Scientist: The target is a bacterial hydrogenase maturation protease: MKRLILGLGNDLLTDDGIGIYIAEKLKSEIRNADVVCSADSGFGLMDHMLGYDQVILIDSIITGKAQIGDIHHYSSGDFTTHIPFSIHSTDIVSILEYSRKCGFSVPNRIDFLAVEIEDNQTFSEGFSTRIDLLKEDIVENIRMRIQKIFESNIPVIIK

The starting minibinder is: MSKEEMKEELEKFIEKKKREIEAYKEEAKNPKERERSERMVRRAEIILRRFEEALRELEEELRQ

Computed backbone of the complex, before any changes:
Amino acid sequence: MKRLILGLGNDLLTDDGIGIYIAEKLKSEIRNADVVCSADSGFGLMDHMLGYDQVILIDSIITGKAQIGDIHHYSSGDFTTHIPFSIHSTDIVSILEYSRKCGFSVPNRIDFLAVEIEDNQTFSEGFSTRIDLLKEDIVENIRMRIQKIFESNIPVIIK
Amino acid sequence: MSKEEMKEELEKFIEKKKREIEAYKEEAKNPKERERSERMVRRAEIILRRFEEALRELEEELRQ
Repeated sequence: MKRLILGLGNDLLTDDGIGIYIAEKLKSEIRNADVVCSADSGFGLMDHMLGYDQVILIDSIITGKAQIGDIHHYSSGDFTTHIPFSIHSTDIVSILEYSRKCGFSVPNRIDFLAVEIEDNQTFSEGFSTRIDLLKEDIVENIRMRIQKIFESNIPVIIK
Repeated sequence: MSKEEMKEELEKFIEKKKREIEAYKEEAKNPKERERSERMVRRAEIILRRFEEALRELEEELRQ
């Protein structure tokens, strides 16, 4: 099984960089997946996913309905779950479906881990005060969720 | 996403991939980077050709 963890965002836009930060921290710790940072969207994002069986996207979201630092989990394999809008996740589900129909080797399952943030518009390389305080706890929480996702995807034919 | 929107996104990607190929070809002029850069050119050219064919098919569908 070939696995990809994609940290998404723009680290010049305050909390929008949290996905990049998390992925950079995980690069040295995770050995059973490739870890990549990107600001790409659309087909550029799909290009990163070519040839992977499983993809986890780490991104940010502003819903205004959760505590700052809370982690939302969405999966493309669960039709009762909706993939959230994000400025980095243009209609990625449509693009992946199109790419699959064209014969490209795209993942069958995508998990989206989105951190609730408060500021993605201020030009800054640092985080808002709340995210900066929580960032290490957020990294640890994401790492545990990734491990759980990988454990739940063990092939049925394991004996 | 409409077929017209998909076509526009695909066109942007194809142009970006072409620029990526040219950048790798320029990198390959440095002996320290040559082997890796040439592998990246080959990979990117395969992807480009497949997406160019996909664009051609989508354009045909839009004419019908």

Colleague: All structures and outcomes here are computed predictions, not measurements.

Scientist: What does Ser37Ala do to the binder?

Colleague: Predicted binding is essentially unchanged. Neither serine nor alanine at this spot in the second helix makes lasting contact with the target. The starting design remains the running best.

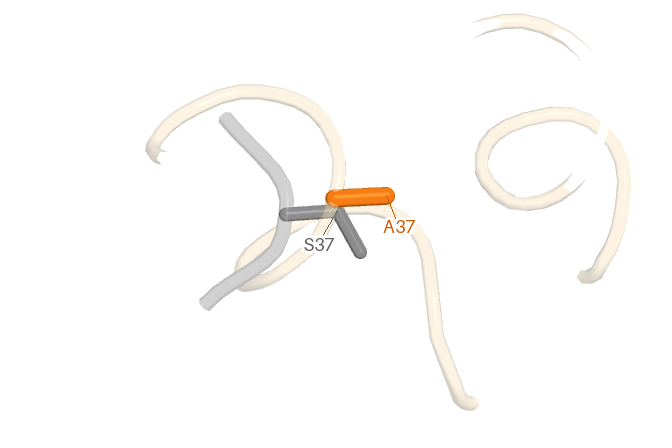
Ser37Ala, with no target residue close enough to draw; close-ups show old side chains in gray, new ones in orange and target residues in blue. Each close-up shows one of several predicted models, with close polar atoms joined by dashes; the description keeps to bonds found in a majority of the models.

Scientist: How about Glu9Gln, Phe13Leu and Ala54Ser together?

Colleague: Computed binding goes down sharply, and the binder cannot be placed reliably. Previously, Glu9 and Phe13 in its first helix lay against target Phe43, with Phe13 also covering target Gly44 and Asp47, while Ala54 made a backbone hydrogen bond to target Tyr98. Leucine may cover that surface poorly, but the three effects cannot be separated.

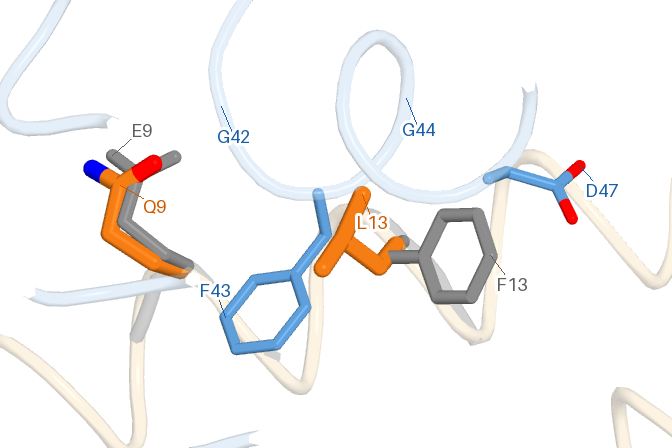
Phe13Leu and Glu9Gln, overlaid on the earlier pose, by target Gly42, Phe43, Gly44 and Asp47.

Scientist: And Met1Tyr, Phe13Leu and Ile47Pro?

Colleague: That variant is predicted to bind far more weakly, with no dependable placement. Binder Met1 had rested on target Asp91 and Ile95, and binder Ile47 on target Leu50. Proline lacks the backbone hydrogen a helix needs, so it could distort the second helix, though losing Phe13 is another suspect.

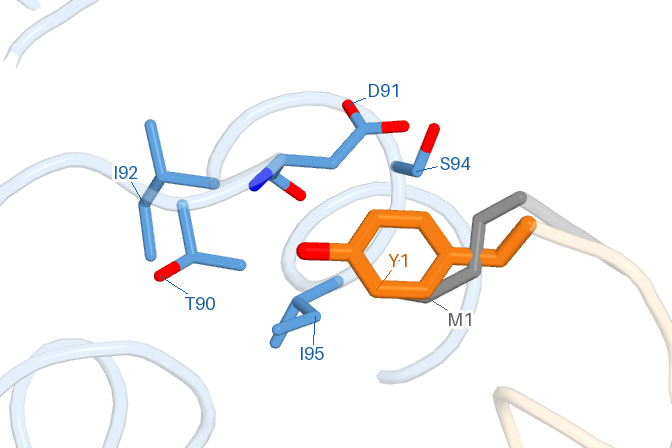
Met1Tyr, overlaid on the earlier pose, near target Asp91, Ser94 and Ile95.

Scientist: What happens with Glu9Ile, Phe13Asp and Arg43Lys?

Colleague: Predicted binding is much weaker, and the binder's position is uncertain. Binder Arg43 had formed a salt bridge with target Asp47. Lysine keeps that positive charge, but aspartate at 13 would put a negative charge beside the same acid and remove a ring from target Phe43. That may outweigh any nonpolar contact from Ile9.

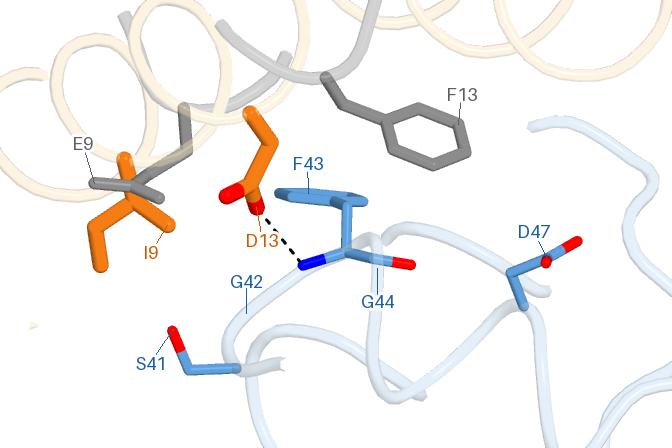
Phe13Asp and Glu9Ile near target Phe43, Gly44 and Asp47.

Scientist: What about Arg43Trp, Ile47Ala and Leu58Met?

Colleague: The result is inferior by the score. Binder Trp43 and Ala47 make no lasting contacts, giving up the salt bridge to target Asp47 and the packing against target Leu50. Binder Phe51 also leaves target Phe43. Met58 settles against target Tyr98, which leucine only grazed, but apparently that cannot compensate.

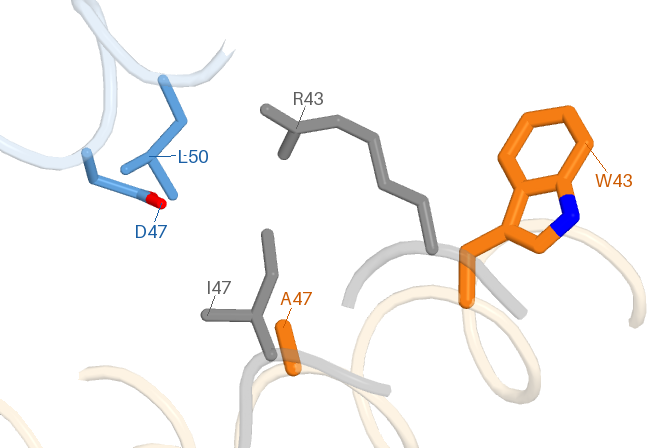
Ile47Ala and Arg43Trp beside target Asp47 and Leu50.

Scientist: What does Lys16Tyr do alone?

Colleague: Computed binding stays about level, so the running best is unchanged. Lysine's salt bridge from the first helix to target Asp40 disappears, tyrosine finds no steady partner, and binder Met1 slips off target Ile95. That salt bridge seems dispensable.

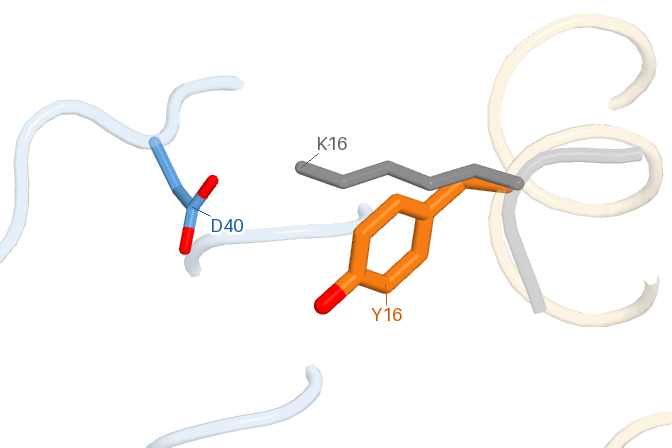
Lys16Tyr near target Asp40.

Scientist: And Phe13Asn by itself?

Colleague: Predicted binding is far weaker, and no trustworthy arrangement emerges. This isolates position 13. A small polar amide probably cannot replace the broad ring lying across target Phe43, Gly44 and Asp47. Losing that ring may also explain the earlier leucine and aspartate variants.

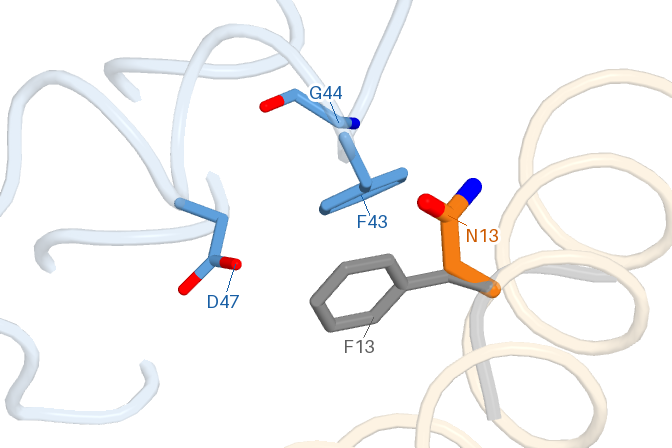
Phe13Asn facing target Phe43, Gly44 and Asp47.

Scientist: How do Met6Ile, Glu20Asp and Ala54Gly fare?

Colleague: Computed binding goes up, and all three carry forward in the running best. Binder Ile6 keeps methionine's contacts with target Phe43 and Tyr98 but leaves Ile95. Shortening Glu20 to aspartate withdraws a negative charge from target Asp47, plausibly easing repulsion. Gly54 retains the backbone hydrogen bond to target Tyr98.

Elsewhere, binder Leu10 reaches target Tyr98, binder Ile47 reaches target Phe104, and Met1 gains a backbone hydrogen bond with target Ser94, while the Lys16 salt bridge goes. The fit may be closer, but no single mutation can take the credit.

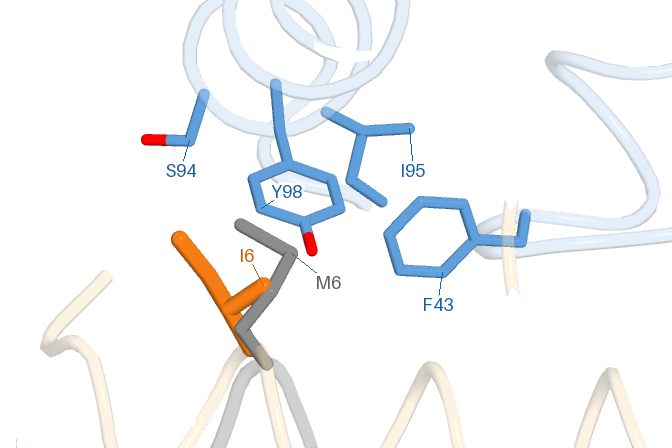
Met6Ile among target Phe43, Ser94, Ile95 and Tyr98.

Scientist: What follows from Arg43Glu?

Colleague: The binder is predicted to bind much more weakly. Arginine held target Asp47 through both a salt bridge and a hydrogen bond to its backbone. Glutamate makes neither and is probably repelled. Further along the helix, binder Arg50 loses its hydrogen bond to target Gly103, and Phe51 leaves target Tyr98 and Ser99.

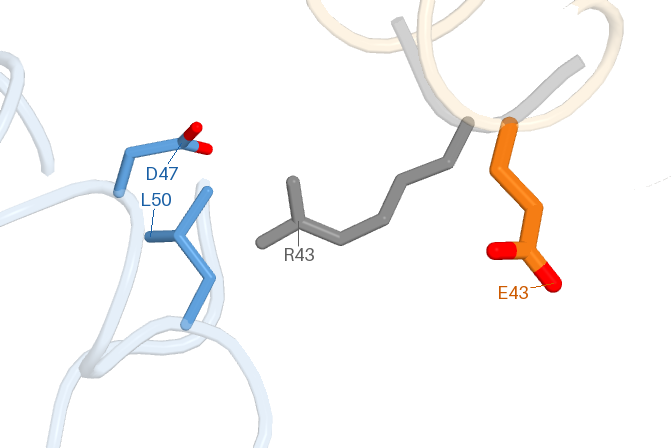
Arg43Glu near target Asp47 and Leu50.

Scientist: And Ser2Thr?

Colleague: There is no appreciable change in predicted binding, so serine stays. Both small hydroxyl side chains sit in the binder's opening loop without steadily engaging the target.

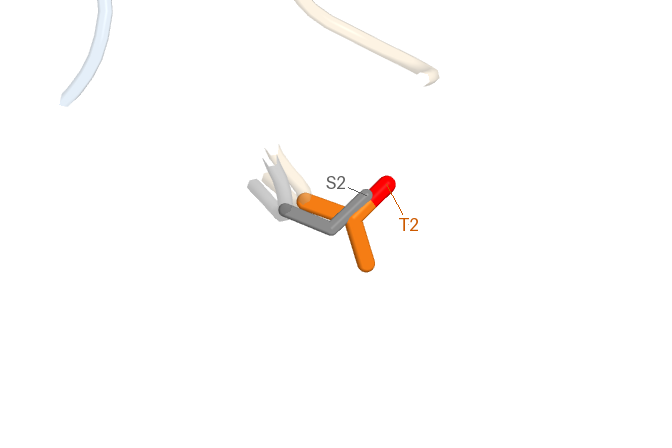
Ser2Thr, with no target residue close enough to draw.

Scientist: What about Met1Lys, Glu9Met and Ile47Lys?

Colleague: Computed binding falls steeply. Lys1 forms a salt bridge with target Asp91 but gives up methionine's contacts with Ser94 and Ile95. Met9 keeps target Phe43 and adds Asp91 and Ile95. Binder Lys47 leaves target Phe104 and pairs with target Asp47, which binder Arg43 releases as the binder shifts. The new charge pairs seem a poor trade for the previous arrangement.

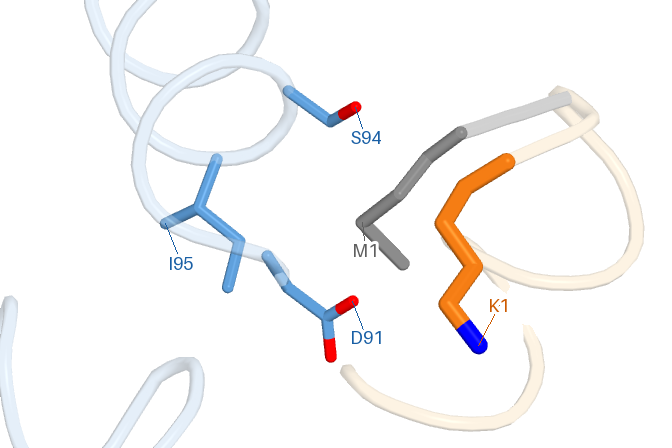
Met1Lys beside target Asp91, Ser94 and Ile95.

Scientist: How about Phe13Trp, Lys17Glu and Arg43Ser?

Colleague: This combination is far inferior by the score, and its placement is unreliable. Binder Lys17 and Arg43 both formed salt bridges with target Asp47; now one is acidic and the other short and neutral. Tryptophan may also crowd the space phenylalanine filled, but this trial cannot show that separately.

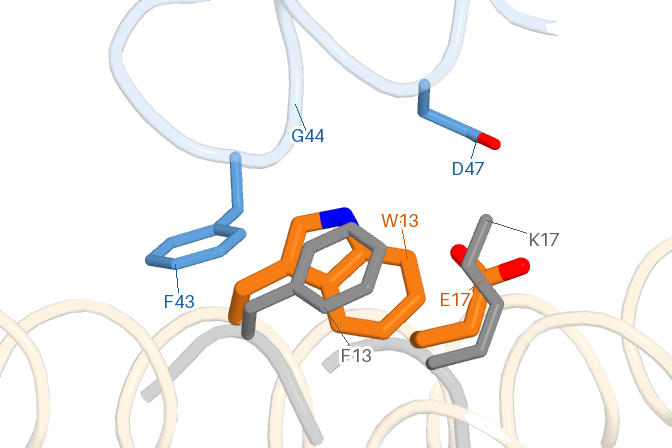
Phe13Trp and Lys17Glu near target Phe43, Gly44 and Asp47.

Scientist: What do Phe13Val, Arg50Gln and Glu61Pro give?

Colleague: Much weaker predicted binding. Val13 still touches target Phe43 but no longer reaches Gly44 or Asp47. Binder Gln50 stays against target Phe104, trading arginine's hydrogen bond to the Gly103 backbone for bonds to Ser105. Pro61 loses a salt bridge to target Lys101 and may fray the helix end. Binder Phe51 also leaves target Phe43 and Tyr98, so the damage may be shared.

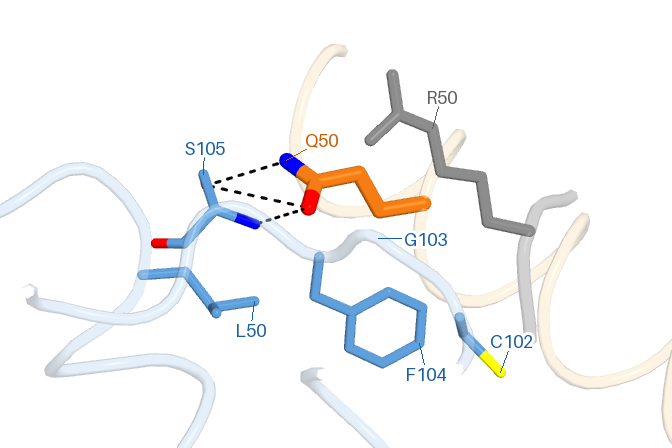
Arg50Gln near target Gly103, Phe104 and Ser105.

Scientist: And Ile47Trp, Phe51Trp and Gly54Met?

Colleague: Computed binding goes down. Binder Trp47 keeps isoleucine's partners, target Leu50 and Phe104. Phe51 had nestled among target Phe43, Met46, Tyr98, Ser99, Cys102 and Phe104. Trp51 moves toward target Asp47 and Leu50, while Met54 takes over Tyr98, Ser99 and Cys102 without glycine's backbone hydrogen bond. Binder Arg43 loses target Asp47, suggesting that the added bulk disturbs the fit.

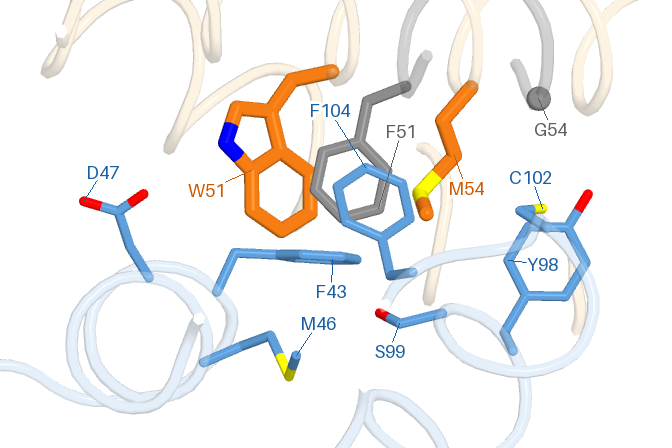
Phe51Trp and Gly54Met among target Phe43, Met46, Tyr98 and Phe104.

Scientist: What does Lys16Met do?

Colleague: Predicted binding is stronger, and Met16 joins the running best. The contacts do not explain it: neither lysine nor methionine steadily touches the target here, and binder Met1 even loses a backbone hydrogen bond with target Asp91.

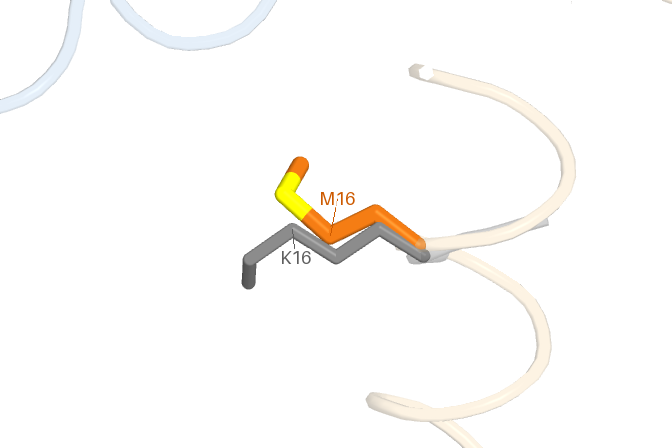
Lys16Met, with no target residue close enough to draw.

Scientist: And Arg50Tyr?

Colleague: That variant is predicted to bind far more weakly. Tyrosine still lies against target Phe104 but loses arginine's hydrogen bond to the backbone of target Gly103, and binder Phe51 leaves target Tyr98. Met1 regains its bond with target Asp91. As with glutamine here, touching Phe104 seems insufficient without reaching Gly103.

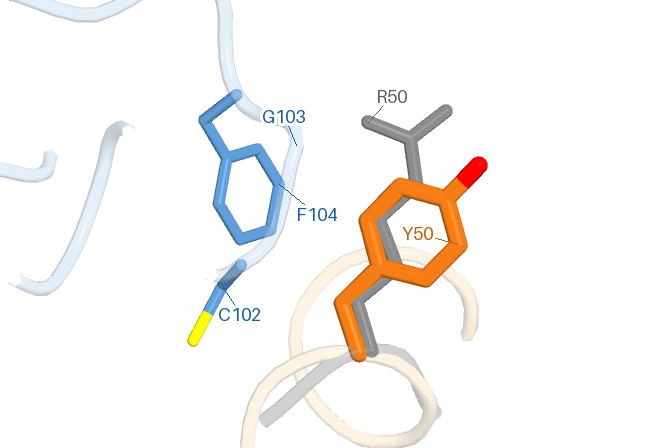
Arg50Tyr beside target Cys102, Gly103 and Phe104.

Scientist: Which design is best overall?

Colleague: The one carrying Met6Ile, Lys16Met, Glu20Asp and Ala54Gly. Its predicted binding is much stronger than the starting design's, and its interface is confidently modelled: MSKEEIKEELEKFIEMKKRDIEAYKEEAKNPKERERSERMVRRAEIILRRFEEGLRELEEELRQ

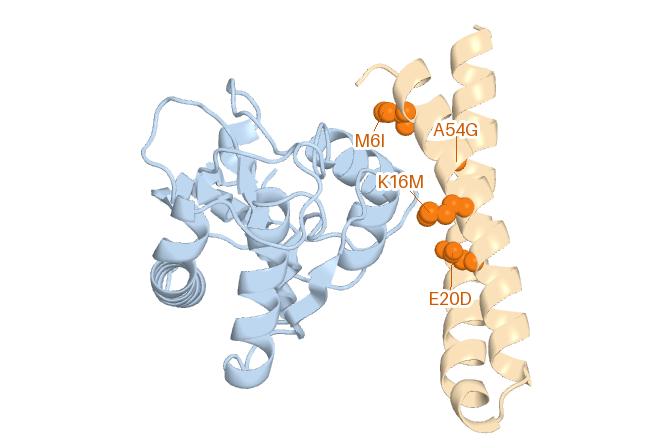
The final complex, with the target pale blue, the binder pale orange and side chains that differ from the start as orange spheres.

Scientist: So what does this target want from a binder?

Colleague: The predictions favor nonpolar coverage of the patch around target Phe43, Tyr98 and Phe104. On the binder, Phe13 and Phe51 supply the central rings, supported by Ile6, Leu10 and Ile47. Every variant replacing Phe13 fares far worse, although only asparagine is tested alone.

Around that patch, they favor positive charge facing target Asp47, from binder Lys17 and especially Arg43, and arginine at binder position 50 to reach the target's Gly103 backbone. A small residue at binder position 54 appears to suit the close approach to target Tyr98. Methionine is favored at 16, for reasons the contacts leave open.

The predictions argue against acids close to target Asp47 and against swapping either binder Arg43 or Arg50 simply to add a ring. Less certainly, since those mutations come in groups, they discourage helix prolines and extra bulk at binder positions 47, 51 and 54.